Interviewer: What surface does this antibody Fv cover?

Designer: A patch of helices, strands and loops on a Lacticaseibacillus cysteine desulfurase, possibly one domain of it, mixing exposed tyrosines and methionines with charged residues. All structures and binding outcomes here are computed, not measured.

Interviewer: The target sequence is MALTETVKVLGDSKTYKLSPNVKRYTLMDTGFMRTKNGGFQMERALDPNSPFTSANKLRITVSKDLDKFSMSVTTANGLRAVDIFKSDKTAANVEQYNYVLENLLERQVLAVVD

The starting Fv is VH: QVQLQQSDAELVKPGASVKISCKASGYSTFFEQFHWAKQKPEQGLEWIGYIDPSSGITKYNEKFKGKATLTADKSSSTAYMQLNSLTSEDSAVYFCKRDFRHHWGQGTTLTVSS VL: DIQMTQSPASLSVSVGETVTITCRASENIEEGVAWYQQKQGKSPQLLVYASTRLKDGVPSRFSGSGSGTQYSLKINSLQSEDFGSYYCQHSYDYPLTFGGGTRLEIK

The predicted pose of the binder on its target:
């Protein structure tokens, strides 16, 4: 997944950018882990309550210079993008996605593009 | 909200091992890191390390490598810290906390008595 | 390891006074500082994160400041419930060390 300045997740109505205030500590405080390349990555299962399904997951990757990122919702193996906004069957995924994004906005990791 | 419930106080003999638990409730679908800290009586806090329960990835303060082993059970939202080869220097209150929200458990007092 | 030198170690003050507690980092930590309050017999509680950001629900008489290596927590117009211990912690790099603490006592 290419790192870009702005990201719109498949099916989402909002476009996001990295907050101008994002810092290394902000990423460490919000559950990102450092990668071997010096960047940062987080993954969150959006429906971990299911005992039988691979959970759809949110993945966010931030460059080491904190200037570009990627963000996507995929199947658990990461191979296929999933539009969680398309069906009521993924409503719980949308709730968890929104919760994560609201926290990242609050903590100034991301900002919404007007 | 999020609550962190730690296991009860322990009184143990030197040379033994102990396993302290930290159960998170409130947000079972948000897999934040569990951090651990040590506080000796009338002394400051020392960071021990963390575990990311969704990936099993750990990071340790070098001072505690070999002393502490961090594990997690994400299905029960419980983190564990095992302390090995206990000595009187291990007598302390041990805290868990969640990374993102900085919620702290109530502490588990460990007394190692010869 | 990044050291956090916190001062003063203790302070005896009266209700209504203003207090400043400082933490000096051994290297630039890019505002990655949290401040905690710990009342006797209790666990620490977050007051300030990111050097200046007040956690929701924390009274506005608390404020944080600083950049680079020098950081402060200020408590305006102390209340009786503010007595206890205070700690800084950085989150810039591992290990995530704490300051030595400040015991704030009523005069």
């Amino acid at each position: 997944m290419a790192l870009t300045e702005t990201v719109k997740v498949l099916g989402d109505s909002k476009t996001y950018k990295l907050s101008p205030n994002v810092k290394r500590y902000t990423l460490m405080d919000t559950g990102f882990m450092r990668t071997k390349n010096g960047g940062f990555q987080m993954e969150r299962a959006l429906d971990p309550n299911s005992p039988f399904t691979s959970a759809n997951k949110l993945r966010i990757t931030v460059s080491k210079d904190l200037d570009k990122f990627s963000m996507s919702v995929t199947t658990a193996n990461g191979l296929r993008a999933v539009d969680i906004f398309k069906s009521d069957k993924t409503a719980a995924n949308v709730e968890q996605y929104n919760y994560v994004l609201e926290n990242l906005l609050e903590r100034q990791v991301l900002a919404v593009v007007d | 909200q999020v609550q962190l419930q730690q296991s009860d106080a322990e009184l143990v003999k030197p040379g033994a091992s102990v396993k302290i638990s930290c159960k998170a409730s409130g947000y079972s679908t948000f897999f934040e890191q569990f951090h651990w800290a040590k506080q000796k009586p009338e002394q400051g806090l020392e960071w021990i390390g963390y575990i990311d329960p969704s990936s099993g990835i750990t990071k340790y303060n070098e001072k505690f490598k070999g002393k502490a082993t961090l594990t997690a059970d994400k299905s029960s939202s419980t983190a564990y810290m095992q302390l090995n080869s206990l000595t009187s220097e291990d007598s302390a209150v041990y805290f868990c906390k969640r990374d993102f929200r900085h919620h702290w458990g109530q502490g588990t007092t460990l007394t190692v008595s010869s | 390891d990044i050291q956090m030198t916190q001062s003063p170690a203790s302070l005896s003050v009266s209700v209504g006074e203003t207090v400043t507690i400082t933490c000096r980092a051994s290297e630039n930590i890019e505002e990655g500082v949290a401040w905690y309050q710990q009342k006797q017999g209790k666990s620490p509680q977050l007051l300030v994160y990111a050097s200046t950001r007040l956690k929701d629900g924390v009274p506005s008489r608390f404020s944080g400041s600083g950049s680079g290596t020098q950081y402060s927590l200020k408590i305006n117009s102390l209340q009786s419930e503010d007595f206890g211990s205070y700690y800084c912690q950085h989150s810039y790099d591992y290990p995530l060390t704490f300051g030595g603490g400040t015991r704030l006592e009523i005069k």

How do we name residues?

Designer: Numbering is sequential along each chain, not an antibody scheme. Antibody residues are marked heavy-chain or light-chain; all others are the target's.

Interviewer: How does light-chain A50→S change affinity?

Designer: Predicted affinity is roughly unchanged. In CDR-L2, serine rests against Y25 as alanine does, so a small hydroxyl seems tolerated. The starting design remains the current lead.

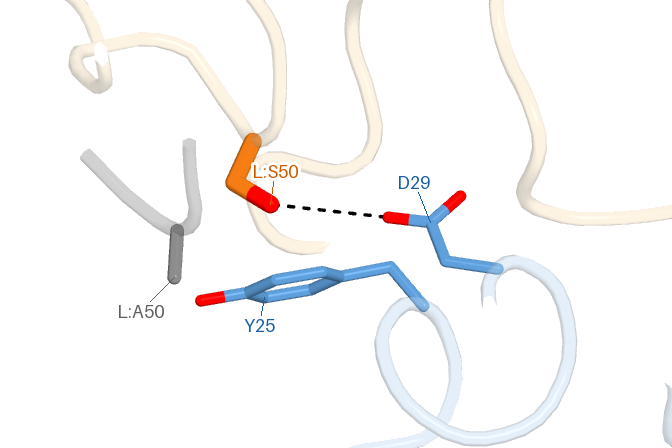
Light-chain A50→S near Y25 and D29, with the old side chain gray, the new one orange and target residues blue. These views use one predicted model apiece and draw its polar contacts as dashes; the text goes by what most predictions agree on, which may be fewer bonds.

Interviewer: Do light-chain R53→K and Y92→G make a better or worse binder?

Designer: A worse one, by prediction. The CDR-L2 arginine hydrogen-bonds to Q108, while the CDR-L3 tyrosine lies against R24 and hydrogen-bonds to it. Lysine is shorter and glycine has no side chain, so either could cost a contact, but the mutant has no reliable pose to check.

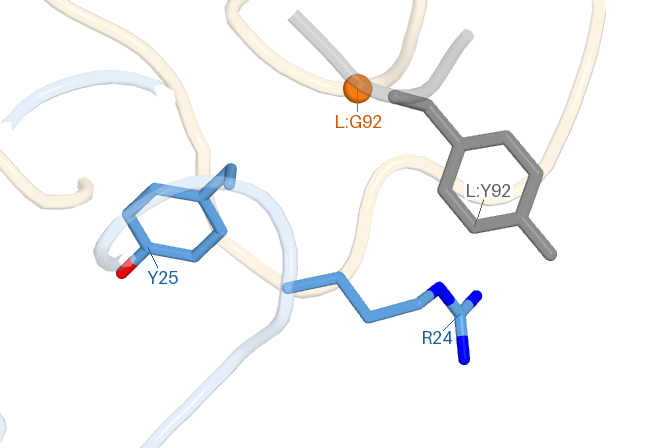
Light-chain Y92→G near R24 and Y25.

Interviewer: What is expected of heavy-chain F31→Y with light-chain G32→S?

Designer: Binding is likely impaired. The CDR-H1 phenylalanine grazes R44 and A45, and the CDR-L1 glycine grazes Y25. Both replacements add a hydroxyl, perhaps where there is little room, though the mutant's placement is too uncertain to tell.

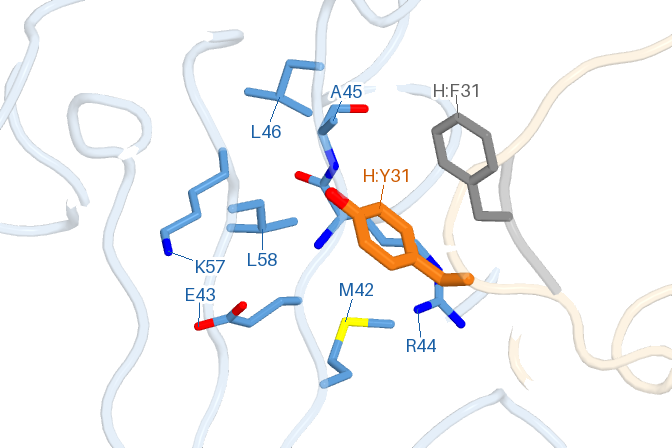
Heavy-chain F31→Y laid onto the earlier pose, near E43, R44 and A45.

Interviewer: And light-chain Y92→R with L96→R?

Designer: Predicted affinity is lower. In CDR-L3, the tyrosine holds R24 and the leucine brushes M28. No dependable pose emerges, but two added positive charges near R24 and R34 could plausibly be repelled.

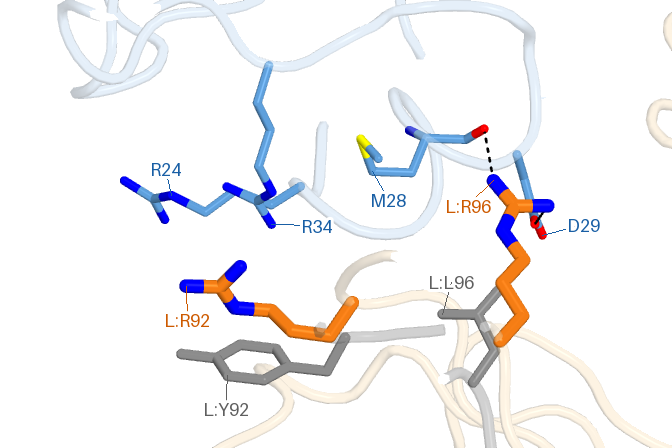
Light-chain Y92→R and L96→R near R24, M28, D29 and R34.

Interviewer: How about heavy-chain S55→N with light-chain A50→T?

Designer: A worse binder in the model. The CDR-H2 serine only skims M33, and the alanine sits against Y25. Branched threonine may crowd that ring where serine fits, but without a trustworthy pose, the asparagine is also suspect.

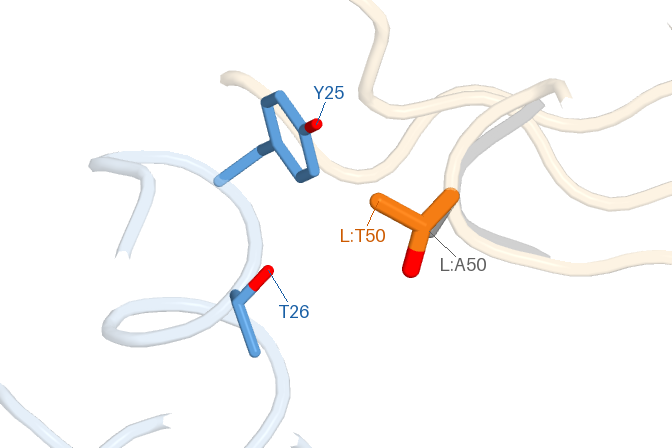
Light-chain A50→T near Y25 and T26.

Interviewer: What should heavy-chain S28→F do?

Designer: Binding is likely improved, making this the current lead. The CDR-H1 serine has no lasting contact, whereas phenylalanine just reaches P48 and Q96. Elsewhere, heavy-chain R101 settles against Y99 and light-chain D93 gains a salt bridge with R24. The ring's own contacts are light, so the benefit may be partly indirect.

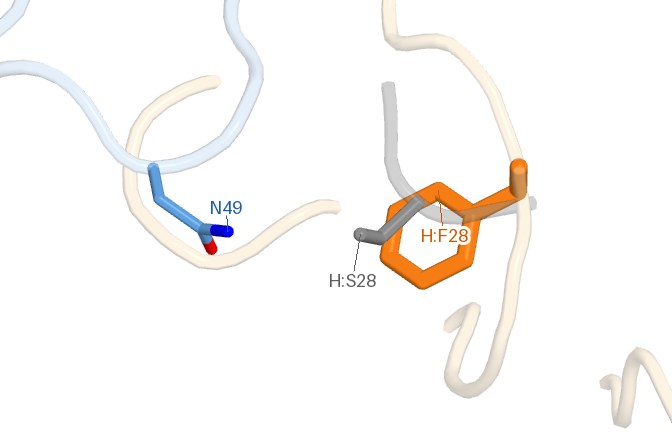
Heavy-chain S28→F near N49.

Interviewer: How does heavy-chain F100→Y with light-chain S91→R compare?

Designer: Its computed affinity is lower. In CDR-H3, phenylalanine lies against T30 and N103; tyrosine hydrogen-bonds to N103 but gives up T30. In CDR-L3, arginine turns faint contacts with Y25, M28 and D29 into a salt bridge with D29, while light-chain D93 loses its bridge to R24. The new polar bonds apparently fail to repay the losses.

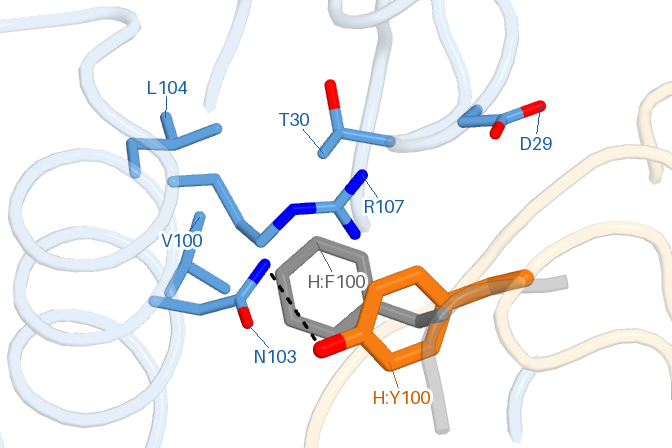
Heavy-chain F100→Y near T30, N103 and R107.

Interviewer: Is heavy-chain Y50→K with light-chain D93→S better or worse?

Designer: Far worse, as predicted, with no settled pose. The CDR-H2 tyrosine covers M33, and the CDR-L3 aspartate pairs with R24 and R34. Lysine is a poor substitute for a ring against methionine, and serine cannot form salt bridges, so both may contribute.

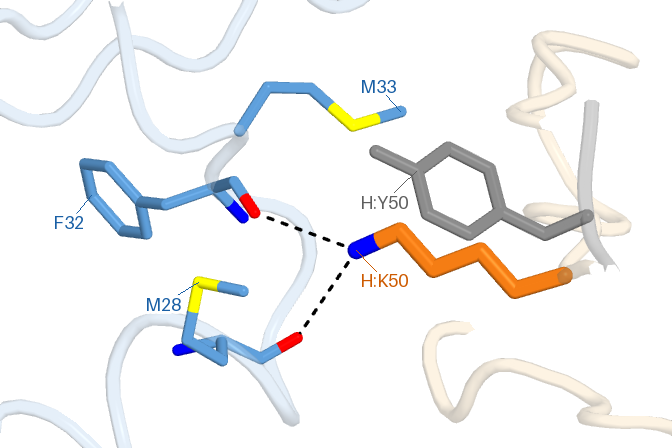
Heavy-chain Y50→K near M28, F32 and M33.

Interviewer: What if light-chain D93→S comes with light-chain E31→R?

Designer: Binding is likely to be severely impaired. The CDR-L1 glutamate only brushes Y25 in the current lead, but the aspartate's two salt bridges go again. The mutant cannot be placed reliably; I infer that removing two acids and adding a base ill suits the positive stretch around K23 and R24.

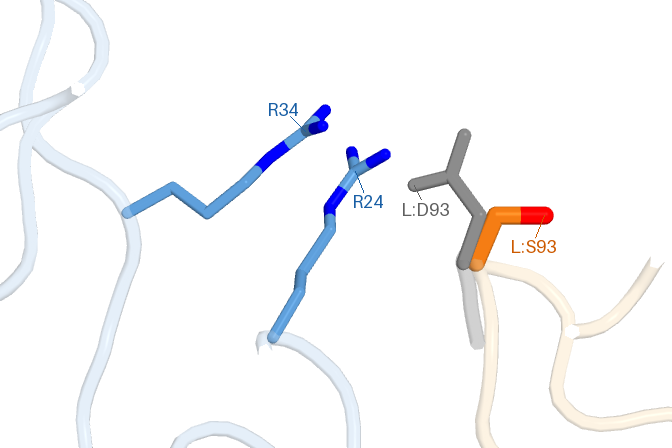
Light-chain D93→S laid onto the earlier pose, near R24 and R34.

Interviewer: What happens to affinity with heavy-chain D52→E?

Designer: It is predicted to fall. In CDR-H2, aspartate touches M33 and forms a salt bridge with R44; glutamate keeps only M33. Heavy-chain R101 also leaves Y99, and light-chain D93 loses R24. With the charge unchanged, the extra methylene probably misplaces the carboxylate.

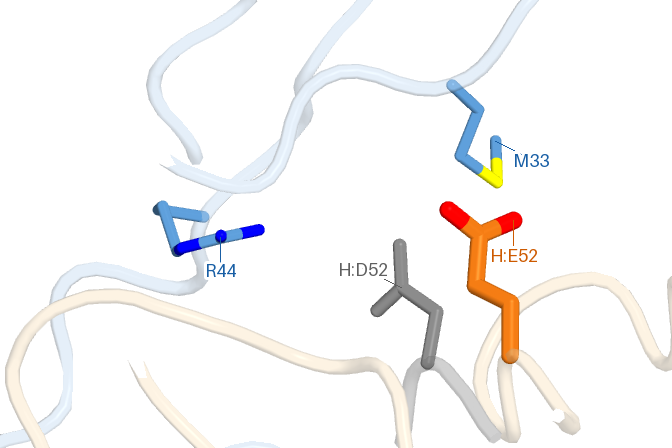
Heavy-chain D52→E near M33 and R44.

Interviewer: How do you rate heavy-chain F31→L with light-chain Y49→R?

Designer: A better binder by prediction, and now the current lead. Leucine keeps the backbone hydrogen bond to R44, but its side chain moves from R44 to the helical Q96, Y99 and V100. The framework arginine lies against R107 as tyrosine does, despite the like charge, and adds a salt bridge and a hydrogen bond to E106, the latter through that residue's backbone.

Heavy-chain E32 and F100 also engage Y99, and light-chain D56 no longer sits unfavorably near E106, though heavy-chain D52 leaves M33. Either replacement could drive the gain.

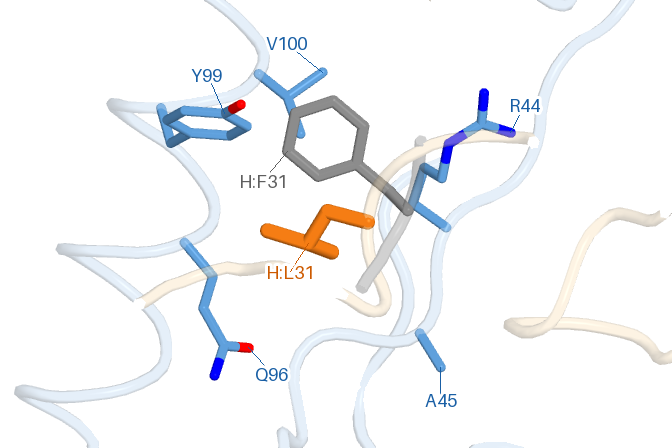
Heavy-chain F31→L, with the old binder laid onto the new pose, near R44, Q96, Y99 and V100.

Interviewer: What is the outlook for heavy-chain F30→L with light-chain D93→Q?

Designer: Likely much impaired. The CDR-H1 phenylalanine rests on D47 and Q96, and the aspartate pairs with R24. A smaller side chain and a neutral amide could each weaken those contacts, but no convincing pose shows which matters more.

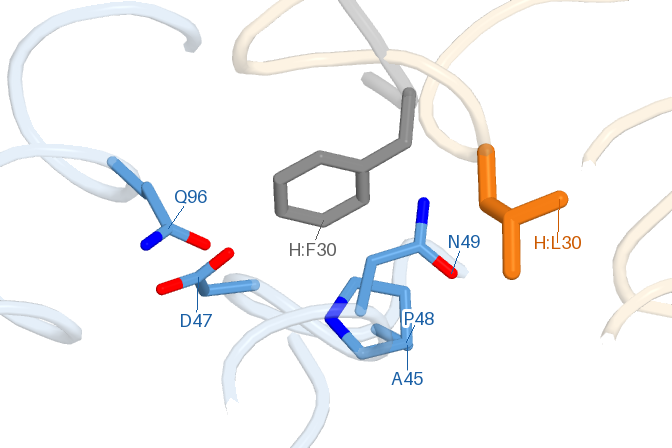
Heavy-chain F30→L near D47, P48 and Q96.

Interviewer: And light-chain A50→M?

Designer: Modelled affinity is far lower. Methionine keeps alanine's contact with Y25 and reaches Q108, but light-chain S91 comes off D29, and heavy-chain D99 ends up near D29, acid against acid. Since serine is tolerated here, bulk probably disturbs the fit.

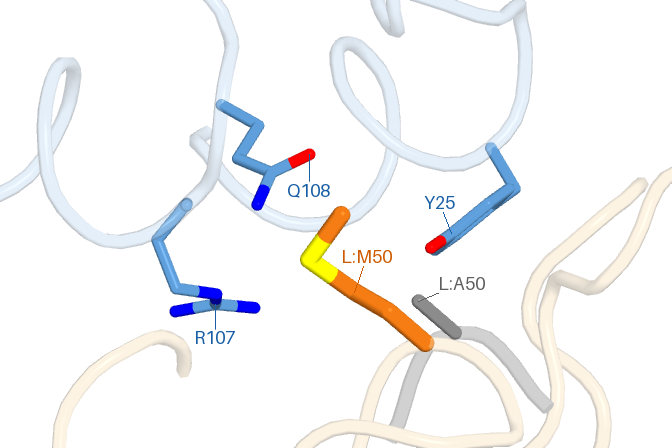
Light-chain A50→M near Y25, R107 and Q108.

Interviewer: Better or worse with heavy-chain S54→Q and D99→M?

Designer: Far better in the prediction, so this becomes the current lead. In CDR-H2, serine merely grazes E43, R44 and A45; glutamine lies against R44, A45 and F52 and hydrogen-bonds to the A45 backbone. In CDR-H3, aspartate offers a backbone hydrogen bond to R107, whereas methionine spreads over D29, T30 and G31. Heavy-chain Y27 also gains P48 and Q96. Longer reach and a neutral neighbor for D29 both make sense, though their shares cannot be separated.

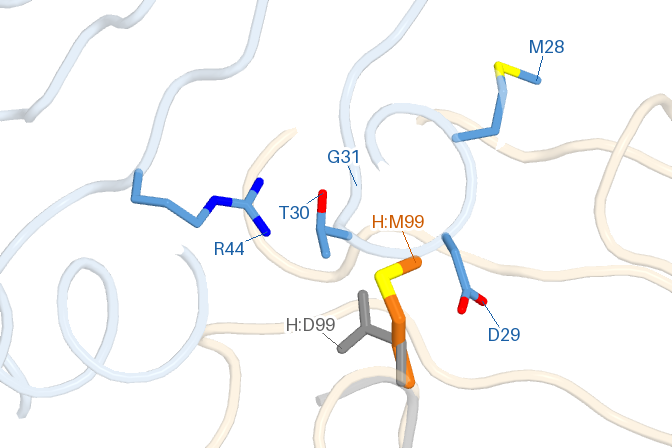
Heavy-chain D99→M near D29, T30 and G31.

Interviewer: What do you expect from heavy-chain D52→N with F100→S?

Designer: Binding is likely to be strongly impaired. Asparagine loses the R44 salt bridge and only skims M33 and E43. Serine gives up the ring's contacts with T30, Y99 and N103 and the backbone bond to R107, just grazing D29 and R107. The antibody shifts, and heavy-chain Y27 and F28 leave E95. New contacts, including heavy-chain H102 with D29, seem not to compensate.

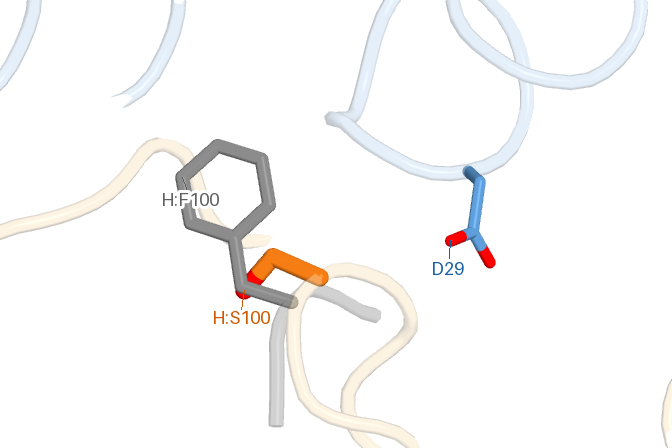
Heavy-chain F100→S, with the old binder laid onto the new pose, near D29.

Interviewer: How does affinity respond to heavy-chain F30→W with Q33→F?

Designer: It is predicted to rise, and both CDR-H1 replacements are kept. Tryptophan trades phenylalanine's contact with F52 for P48, where it also hydrogen-bonds to the backbone, something a phenyl ring cannot do. Glutamine hardly reaches G31, while the new phenylalanine covers G31 and M33. Light-chain R53 gains a bond to the E106 backbone, and heavy-chain L31 loses its bond to R44. Either ring may supply the benefit.

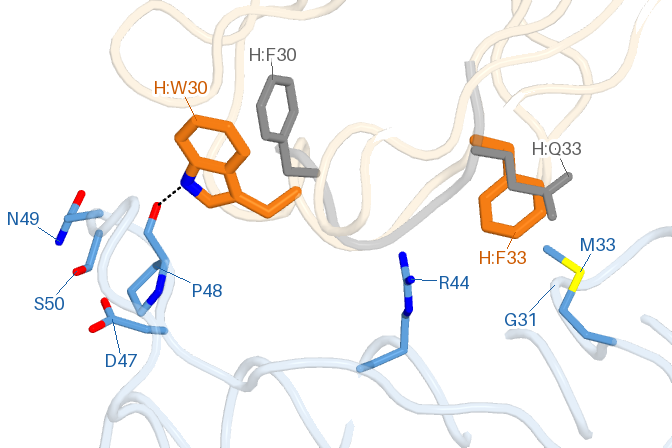
Heavy-chain F30→W and Q33→F near G31, M33 and P48.

Interviewer: Which design is best overall?

Designer: That last mutant, predicted to bind far better than the start, with a confidently modelled interface. It carries heavy-chain S28→F, F30→W, F31→L, Q33→F, S54→Q and D99→M, plus light-chain Y49→R.

Its sequence is VH: QVQLQQSDAELVKPGASVKISCKASGYFTWLEFFHWAKQKPEQGLEWIGYIDPQSGITKYNEKFKGKATLTADKSSSTAYMQLNSLTSEDSAVYFCKRMFRHHWGQGTTLTVSS VL: DIQMTQSPASLSVSVGETVTITCRASENIEEGVAWYQQKQGKSPQLLVRASTRLKDGVPSRFSGSGSGTQYSLKINSLQSEDFGSYYCQHSYDYPLTFGGGTRLEIK

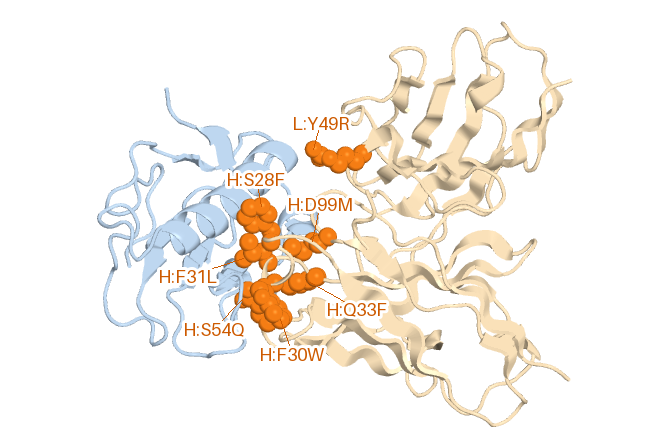
The whole final complex, with the target pale blue, the binder pale orange and side chains that differ from the start as orange spheres.

Interviewer: So what does this target want from a binder?

Designer: The predictions favor broad aromatic and hydrophobic coverage: heavy-chain Y27, F28, W30 and L31 over P48 and the helix from E95 to V100; heavy-chain F33, Y50 and I57 on M33; and heavy-chain M99 and F100 around T30. They also favor well-placed polar partners: heavy-chain D52 for R44, heavy-chain Q54 for the A45 backbone, and light-chain R49 and R53 for E106. Beside Y25, light-chain position 50 should stay small and light-chain Y92 aromatic.

They disfavor bulk at light-chain position 50 and a longer acid at heavy-chain position 52. Less certainly, because the evidence comes from paired replacements, they argue against losing the ring of heavy-chain F100, neutralizing light-chain D93, or adding positive charge near K23, R24 and R34.